Researcher: The target is a carboxymuconolactone decarboxylase-like domain-containing protein from Vibrio.

Target sequence: MAMREDIERGINIQNVLDIDLSDLDRIIPKYKNLSAAFEFGEVWSNSALCDLDSSVVVLTCLMMHRNESRLEWAIKTAIKVGHSPRAIIEIFLQAGIYAGFPAAESAAELANTIFTRQGLEVDPTSLPEEDMVTLKTEAELMKQRLHGGRSEKDYAAPDKLLTSKLYSLVAQFAYGEIWRRPGLELRYRLITAMVAFIILDEKLSFYSKFSASALNNGFSMDEVAAVAMQTAPYTGVPRALKALSVLEDLA

Starting minibinder sequence: MKSARDEEFFLKVIEYVLKKYRKYKENPGDPEARRTFEVAWEFLRRFARENGMTEEELLRRVREYLRR

Backbone model:
């Protein structure tokens, strides 16, 4: 009897990417074929995203869900599809804005273990130390680049005493520093942000904002939808459906 | 520019730089006003280079904007 096409595609992708999940069949009957078909044969294989983009989605999901065993193969996959060690570290730091720095630190430690075993080095290039005027000015211009005329100023309103302090820190450290760091293209920082807001934002208002920013910064709608689709195996189908529903309103 | 979005952003950056330049000229003894203008100008130059624009082309575009 011939194997189902999606199972066959999925197994071929797992083999190319050096992924082995067969141990779970001892516990979850026929899980290998189910995972191969859905995760790889359908979602990965039929994506409008290239492998580099899809790898960013998977890394972000697994880092934010703190699943270290799956994250290990995702790091190896990211290397295999062509991400540099530095890019992988920057994805985790970018995601740390949304998930918290300890999650980024744990993921970076795991990645460094893998890099060391493979004899890979992380490019140490950094921005020079900058004064506060520079950071604030660069942050304002980064926000304009990302969000354009859709930049909201309600957090900085004079009567928003509680949120204005955190918003000021977000402007300085996220937009003025992390978003400007070398080693990761803006495209991948936008993918990371979109994925993070699918996972975290129950109302998805920030997901809507960053998806609109991605559309204005070189993404097609098919690519933005594919980012949401690629999260489904890792964060669950309901969150991916809610994200896709938000995109219907943006279209 | 590569897209209408990049052109729109470029013009917004010019506007931003000119606003900071005017504040600096109106407050020549304020080191923060000078520094803010310098940072904004360097950003505009960097963006222009990333889009394949020479310094001469950039200055031409800024002068054209001022005539509006």
């Amino acid at each position: 009897m011939a194997m189902r096409e999606d199972i066959e595609r999925g197994i071929n992708i797992q083999n190319v990417l050096d992924i082995d999940l067969s141990d779970l069949d001892r516990i979850i009957p026929k899980y290998k074929n189910l995972s191969a078909a859905f995760e790889f044969g359908e979602v990965w294989s039929n994506s409008a995203l290239c492998d580099l983009d899809s790898s960013v989605v998977v890394l972000t999901c697994l880092m934010m869900h703190r699943n270290e065993s799956r994250l290990e193969w995702a790091i190896k996959t990211a290397i295999k599809v062509g991400h540099s060690p530095r890019a992988i570290i920057e994805i985790f730091l970018q995601a740390g804005i949304y998930a918290g720095f300890p999650a980024a630190e744990s993921a970076a430690e795991l990645a460094n273990t893998i890099f060391t075993r493979q004899g890979l080095e992380v490019d140490p290039t950094s921005l020079p130390e900058e004064d506060m005027v520079t950071l604030k000015t660069e942050a304002e211009l980064m926000k304009q680049r990302l969000h354009g005329g859709r930049s909201e100023k309600d957090y900085a309103a004079p009567d928003k005493l509680l949120t204005s302090k955190l918003y000021s820190l977000v402007a300085q450290f996220a937009y003025g520093e992390i978003w400007r760091r070398p080693g990761l293209e803006l495209r991948y920082r936008l993918i990371t942000a979109m994925v993070a807001f699918i996972i975290l934002d129950e109302k998805l208002s920030f997901y809507s904002k960053f998806s609109a920013s991605a559309l204005n910064n070189g993404f097609s709608m098919d690519e933005v939808a594919a980012v949401a689709m690629q999260t489904a195996p890792y964060t669950g189908v309901p969150r991916a459906l809610k994200a896709l529903s938000v995109l219907e309103d943006l279209a | 520019m590569k897209s209408a979005r990049d052109e729109e952003f470029f013009l917004k950056v010019i506007e931003y730089v000119l606003k900071k330049y005017r504040k600096y000229k109106e407050n020549p003894g304020d080191p923060e006003a000078r520094r803010t203008f310098e940072v904004a100008w360097e950003f505009l130059r960097r963006f222009a280079r990333e889009n394949g624009m020479t310094e001469e082309e950039l200055l031409r575009r800024v002068r054209e904007y001022l005539r509006r």

Modeller: Every structure and effect on binding described here comes from computation, not experiment.

Researcher: Does the first trial, with the binder mutations Val39Ser, Phe43Leu and Phe47Tyr, tend to improve or spoil binding?

Modeller: It is predicted to spoil it badly. All three sit on helix 2, where Val39 rests on the target's Thr134 and Thr137, Phe43 covers its Leu141, and Phe47 grazes its Arg145. The variant has no reliable bound structure, so its contacts are unknown. Smaller side chains at 39 and 43 may leave too little nonpolar surface buried.

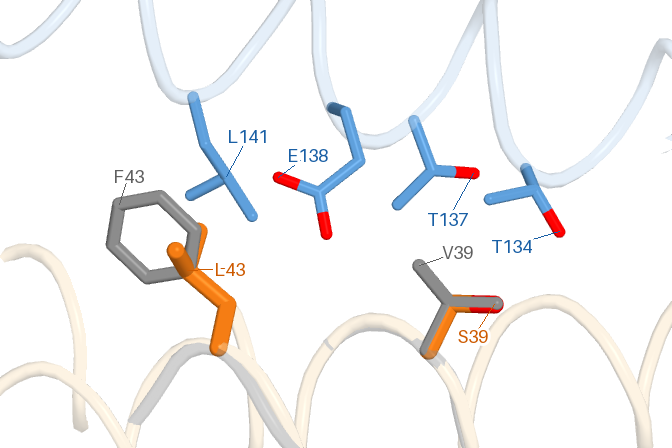
Phe43Leu and Val39Ser overlaid on the parent pose, with old side chains gray, new ones orange, and target Thr134, Thr137, Glu138 and Leu141 blue. Dashes in these pictures mark polar contacts in a single prediction; the discussion ignores those that don't recur across predictions.

Researcher: What are Lys12Ser and Ala40Asn likely to do to binding?

Modeller: Likely diminish it greatly. Binder Lys12, on helix 1, only brushes target Gln144, and Ala40, on helix 2, lightly touches target Thr137 and Leu141. The variant cannot be placed with confidence. Such light contacts hardly explain the loss, though a polar asparagine may sit poorly beside that leucine.

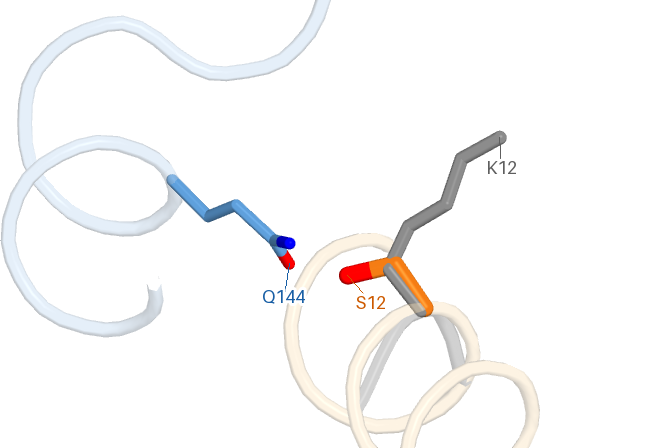
Lys12Ser overlaid on the parent pose, with target Gln144.

Researcher: Should I expect Phe9His, Thr36Arg and Val39Gln to leave binding intact, or change it?

Modeller: Expect a large change for the worse. Binder Phe9, on helix 1, lies against target Gln144 and Arg145, while Thr36, on helix 2, skims target Val133 and Thr137. No dependable pose emerges. Long polar side chains at 36 and 39 may not fit where compact ones meet the target helix.

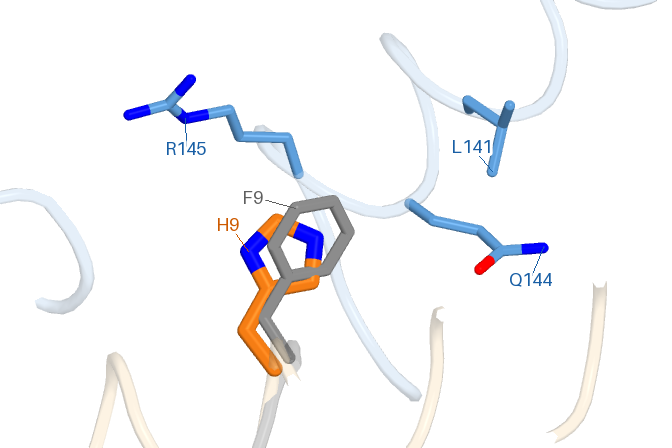
Phe9His overlaid on the parent pose, with target Leu141, Gln144 and Arg145.

Researcher: Does the variant with Thr36Ser and Arg46Tyr represent an improvement?

Modeller: No, a severe predicted regression. Binder Arg46, on helix 2, forms a salt bridge with target Glu138, although it also lies near the target's positive Arg180. Tyrosine removes the charge, and serine trims a methyl group from position 36. With the new pose uncertain, I can only infer that the bridge may outweigh the repulsion.

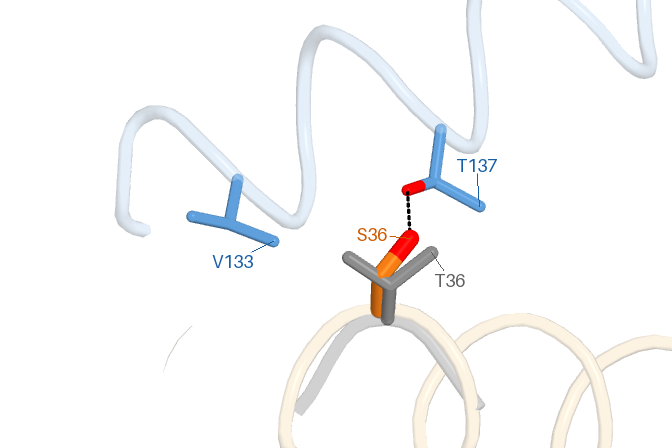
Thr36Ser with target Val133 and Thr137.

Researcher: Should the combination of Tyr16Ser, Arg35Tyr and Thr36Leu be avoided?

Modeller: Yes, predicted binding drops sharply. Binder Tyr16, on helix 1, spans target Thr137, Glu140 and Leu141 and hydrogen-bonds to that glutamate. Arg35, on helix 2, makes a salt bridge with target Asp131, leans on Val133 and hydrogen-bonds to Thr134. Replacing both well-connected residues while enlarging position 36 may be why no clear pose remains.

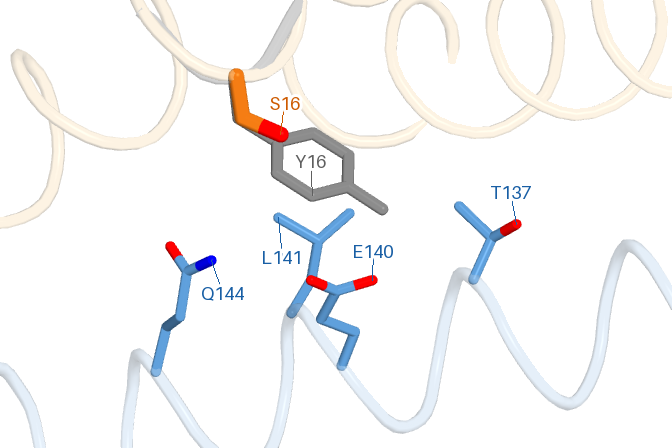
Tyr16Ser overlaid on the parent pose, with target Thr137, Glu140 and Leu141.

Researcher: Do Arg5Leu and Val13Met tend to improve or spoil binding?

Modeller: They spoil it considerably in the prediction. On helix 1, binder Arg5 hydrogen-bonds to the backbone of target Arg145, and Val13 sits against target Leu141. Leucine's side chain cannot make that bond, and methionine may be too long for the valine's space, but there is no trustworthy structure to distinguish these explanations.

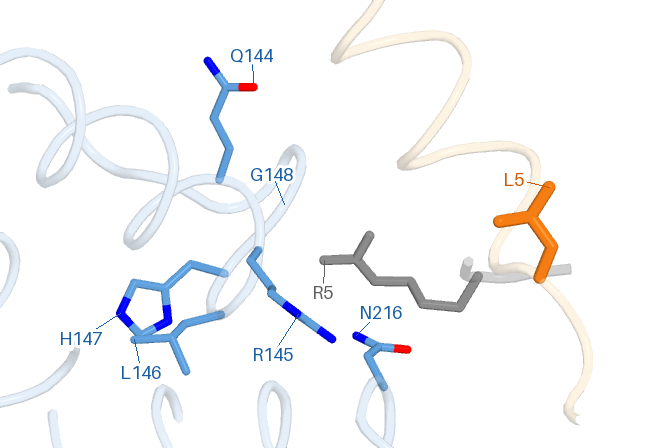
Arg5Leu overlaid on the parent pose, with target Gln144, Arg145 and Asn216.

Researcher: What is the likely effect of Arg5Phe with Phe47Leu?

Modeller: Likely weaker binding. Binder Phe5 gives up the hydrogen bond to the backbone of target Arg145 and only grazes target Asn216 and Asn217. Leu47 keeps the light touch on target Arg145 that phenylalanine has. The lost bond is a plausible cost, though this trial does not separate the mutations.

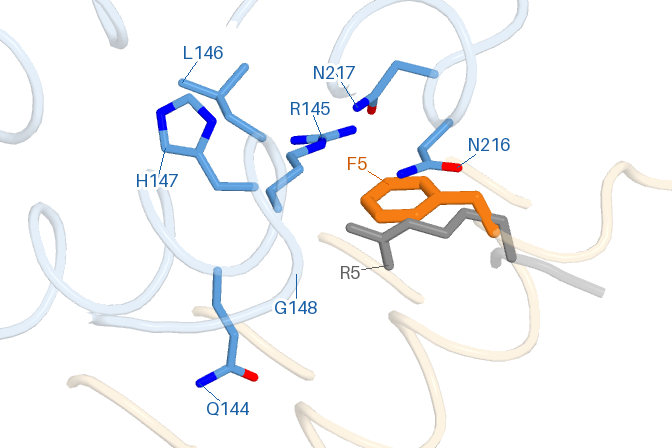
Arg5Phe with target Arg145, Asn216 and Asn217.

Researcher: Would Phe9Pro, Tyr16Trp and Arg46Trp leave binding intact?

Modeller: No, modelled binding becomes far worse, with no settled pose. Proline removes the ring lying on target Gln144 and Arg145 and may distort helix 1. Tryptophan needs more room at 16, and at 46 it cannot keep the salt bridge to target Glu138. Any of these could contribute.

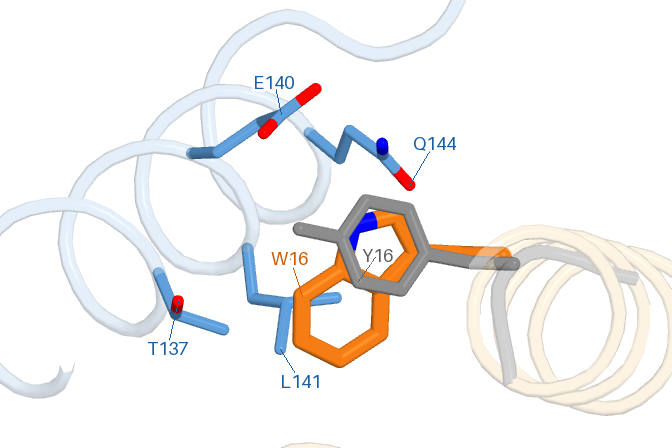
Tyr16Trp overlaid on the parent pose, with target Thr137, Glu140 and Leu141.

Researcher: Is Arg5Ser with Thr36Asp an improvement?

Modeller: No, it is a large computed regression, and the binder's placement becomes uncertain. Serine is probably too short to reach the backbone of target Arg145 as arginine does. Aspartate brings a charge beside target Val133 and Thr137, where it may have to shed water without gaining a positive partner.

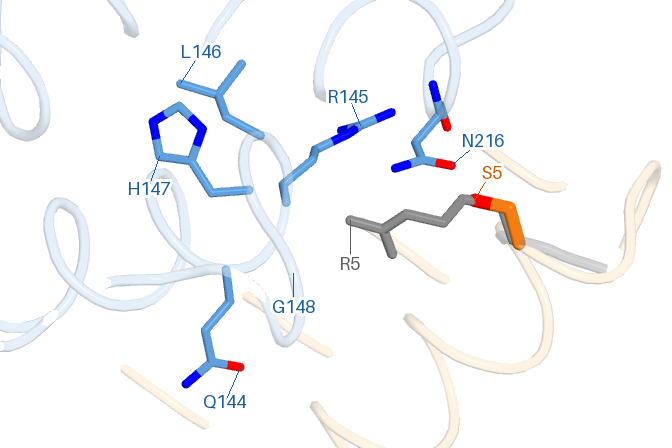
Arg5Ser overlaid on the parent pose, with target Gln144, Arg145 and Asn216.

Researcher: Should I avoid combining Phe9Leu, Lys12Ile and Arg46Gln?

Modeller: Yes, binding is predicted to fall steeply. The first two mutations reshape the surface facing target Gln144 and Arg145, and the third removes the charge paired with target Glu138. The new contacts cannot be read reliably, but losing both a flat ring and a salt bridge could account for it.

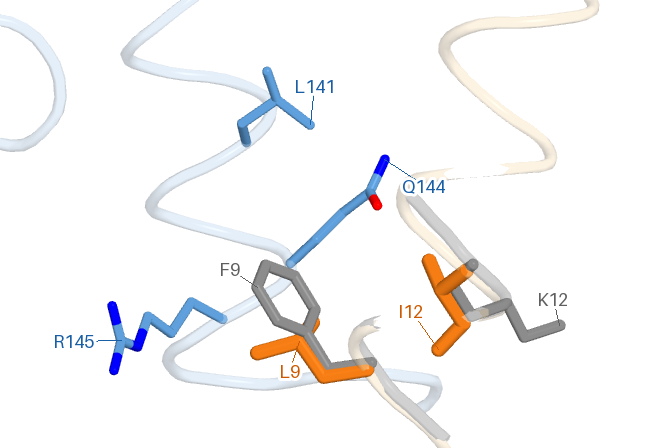
Phe9Leu and Lys12Ile overlaid on the parent pose, with target Leu141, Gln144 and Arg145.

Researcher: Do Arg5Glu, Tyr16Lys and Glu32Asp tend to help or spoil binding?

Modeller: They are expected to spoil it severely, and no convincing complex emerges. Glutamate cannot donate the hydrogen bond that binder Arg5 gives the target backbone. Lysine might pair with target Glu140 but lacks a ring to cover Thr137 and Leu141. Shortening binder Glu32, on helix 2, may also loosen its contact with target Val133.

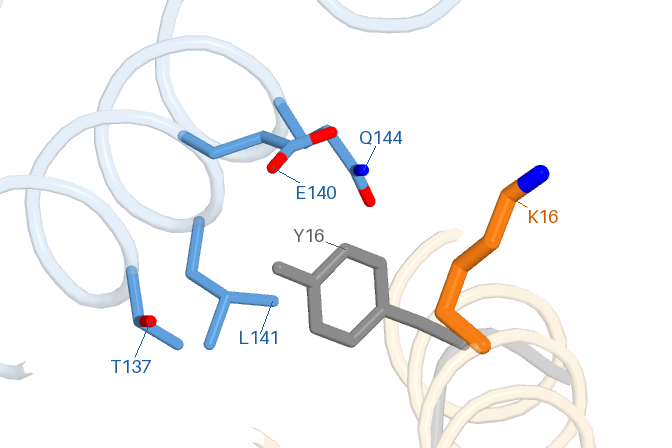
Tyr16Lys overlaid on the parent pose, with target Thr137, Glu140 and Leu141.

Researcher: What are Arg5Ser, Tyr16Asp and Arg35Gln likely to do?

Modeller: Likely diminish binding a great deal. The binder loses the arginines that reach target Asp131 and the Arg145 backbone, and an acid replaces the ring beside target Glu140. The pose is unresolved, but a more negative binder plausibly suits the target's acidic residues less well.

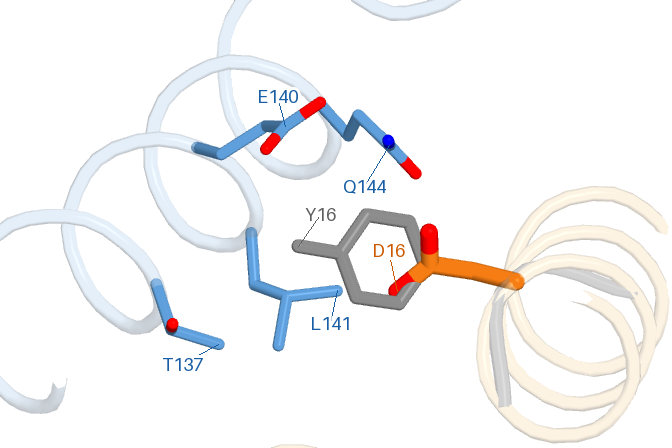
Tyr16Asp overlaid on the parent pose, with target Thr137, Glu140 and Leu141.

Researcher: Should I expect Tyr16Asp, Glu32Tyr and Ala40Phe to change binding?

Modeller: Yes, for the worse, according to the prediction. Binder Asp16 makes no lasting contact with the target, Tyr32 rests on target Val133 as glutamate does, and Phe40 presses against target Thr137 and Leu141, which alanine only brushes. The new ring may partly compensate for the one lost at 16. Evidently a modelled complex can survive without Tyr16.

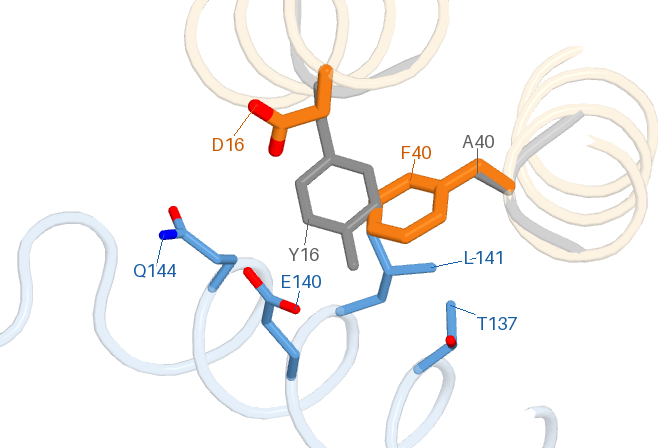
Tyr16Asp and Ala40Phe with target Thr137, Glu140 and Leu141.

Researcher: Does the variant with Arg5Leu, Thr36Met and Phe43Met improve on the parent sequence?

Modeller: No, it is a major predicted regression, without a credible pose. It removes the side chain that bonds to the backbone of target Arg145, lengthens the one near Val133 and Thr137, and swaps the ring on Leu141 for a flexible chain. Nonpolar character alone seems insufficient here.

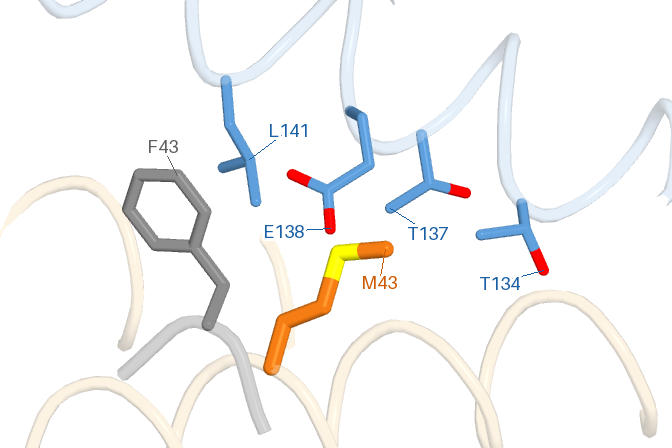
Phe43Met with target Thr134, Thr137, Glu138 and Leu141.

Researcher: Should Arg46Leu with Phe47Leu be avoided?

Modeller: Yes, computed binding drops heavily, and the parent sequence remains the starting one. The variant has no well-defined pose. Since Leu47 still touches target Arg145 when paired with Arg5Phe, suspicion falls on the lost salt bridge from binder Arg46 to target Glu138, though that mutation is not tested alone.

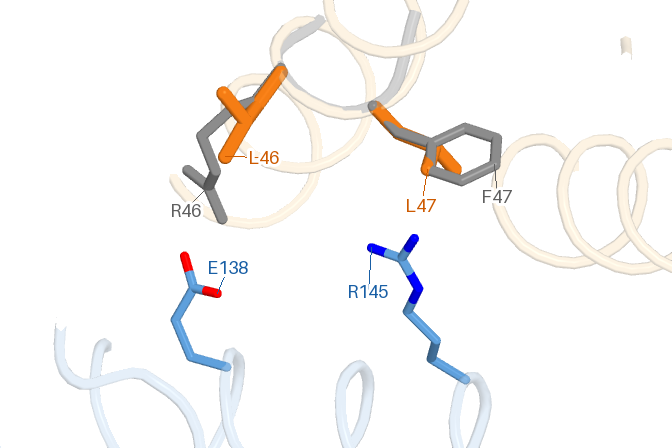
Arg46Leu and Phe47Leu overlaid on the parent pose, with target Glu138 and Arg145.

Researcher: Do Arg5His, Phe9Tyr and Phe43His tend to improve or spoil binding?

Modeller: They are predicted to improve it greatly, and all three enter the parent sequence. Binder His5 trades the backbone hydrogen bond at target Arg145 for one at Asn216, and nestles against Asn216 and Asn217. Tyr9 stays on target Gln144 and Arg145 while adding a hydrogen bond to the backbone of Leu141. His43 remains against target Leu141 and gains a hydrogen bond to Glu138.

Each new side chain combines a flat packing surface with a polar group, which probably suits this partly polar surface. Because they arrive together, none can take the credit alone.

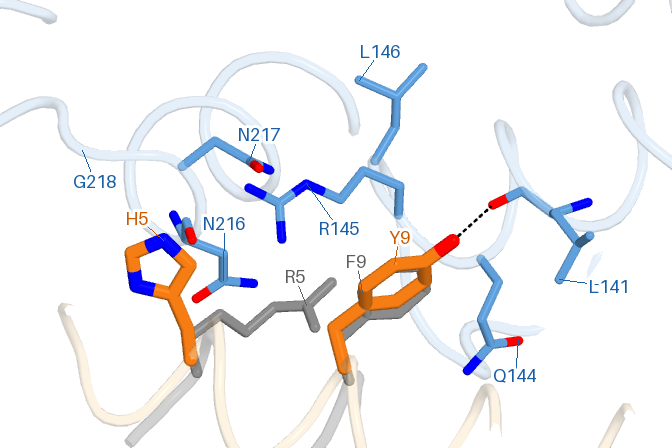
Arg5His and Phe9Tyr with target Leu141, Gln144, Arg145, Asn216 and Asn217.

Researcher: What are Lys12Ala and Tyr16Phe likely to do to this parent sequence's binding?

Modeller: Likely enhance it, and both are carried forward. In this parent sequence Lys12 lies against target Gln144, and alanine keeps that contact. Phe16 still covers target Thr137, Glu140 and Leu141 but loses the hydrogen bond to Glu140, so that bond appears dispensable. The contacts do not explain the gain; alanine's preference for helices might contribute.

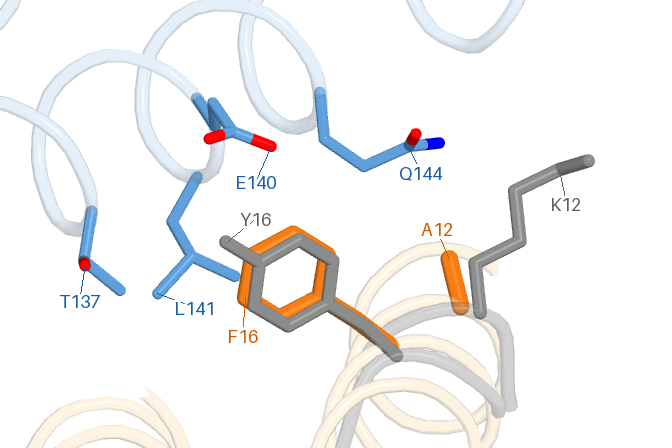
Tyr16Phe and Lys12Ala with target Thr137, Glu140, Leu141 and Gln144.

Researcher: Should I expect Phe16Ile, Arg35Tyr and Val39Tyr to leave binding intact, or change it?

Modeller: Expect it to become much worse, so the parent sequence stays. Isoleucine removes the ring over target Thr137, Glu140 and Leu141, and Tyr35 cannot form the salt bridge to target Asp131. Tyr39 may crowd target Thr134, Thr137 and Glu138, where valine fits, although the variant's pose is too uncertain to confirm this.

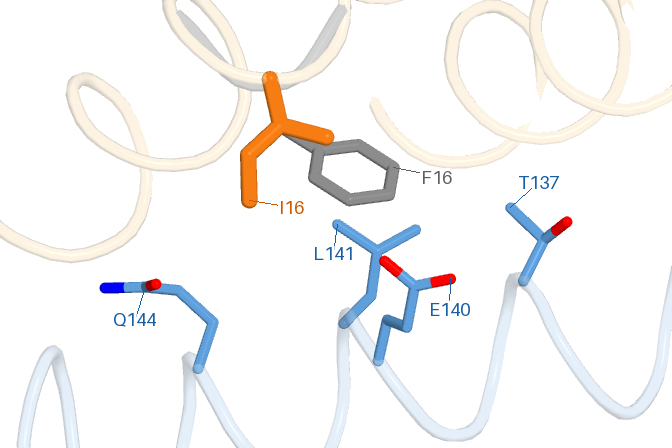
Phe16Ile overlaid on the parent pose, with target Thr137, Glu140 and Leu141.

Researcher: Which design is best overall?

Modeller: The one carrying Arg5His, Phe9Tyr, Lys12Ala, Tyr16Phe and Phe43His. Its predicted binding is far better than the starting design's, and its interface is modelled with confidence.

Final sequence: MKSAHDEEYFLAVIEFVLKKYRKYKENPGDPEARRTFEVAWEHLRRFARENGMTEEELLRRVREYLRR

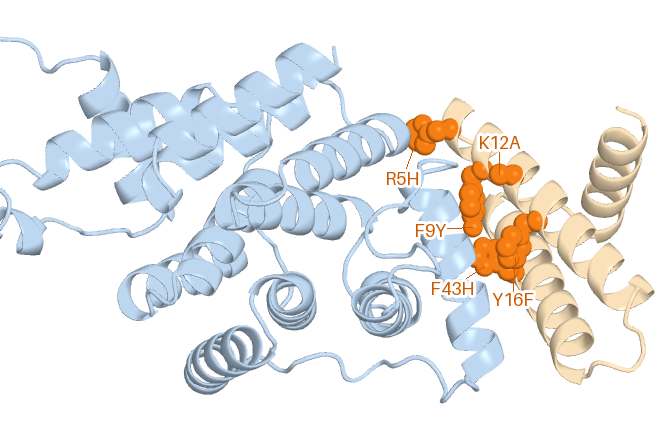
The whole final complex, with the target pale blue, the binder pale orange and side chains that differ from the start as orange spheres.

Researcher: What does this target want from a binder?

Modeller: The predictions favor two helices covering the target's helical stretch from Val133 to Arg145, with packing around Leu141 and polar partners nearby. On binder helix 1, they favor rings that can hydrogen-bond to the target backbone: His5 reaches Asn216, and Tyr9 reaches Leu141. A small Ala12 suffices against target Gln144, while nonpolar Val13 and aromatic Phe16 meet target Leu141. The final model also shows salt bridges from binder Asp6 to target Arg145 and from binder Lys20 to target Glu140, neither probed by a mutation.

On helix 2, they favor a compact Val39 against the target's threonines and His43 for both packing and a hydrogen bond to target Glu138, with Glu32 resting on target Val133. Positive Arg35 and Arg46 pair with target Asp131 and Glu138, respectively.

The predictions disfavor every tested combination that replaces either of those arginines, changes Thr36 or Val39, or removes the aromatic ring at 16. All trials change several residues, so these preferences are inferences. Overall, they favor keeping the salt bridges and close packing, and adding polar groups where a side chain can reach a partner without giving up its fit.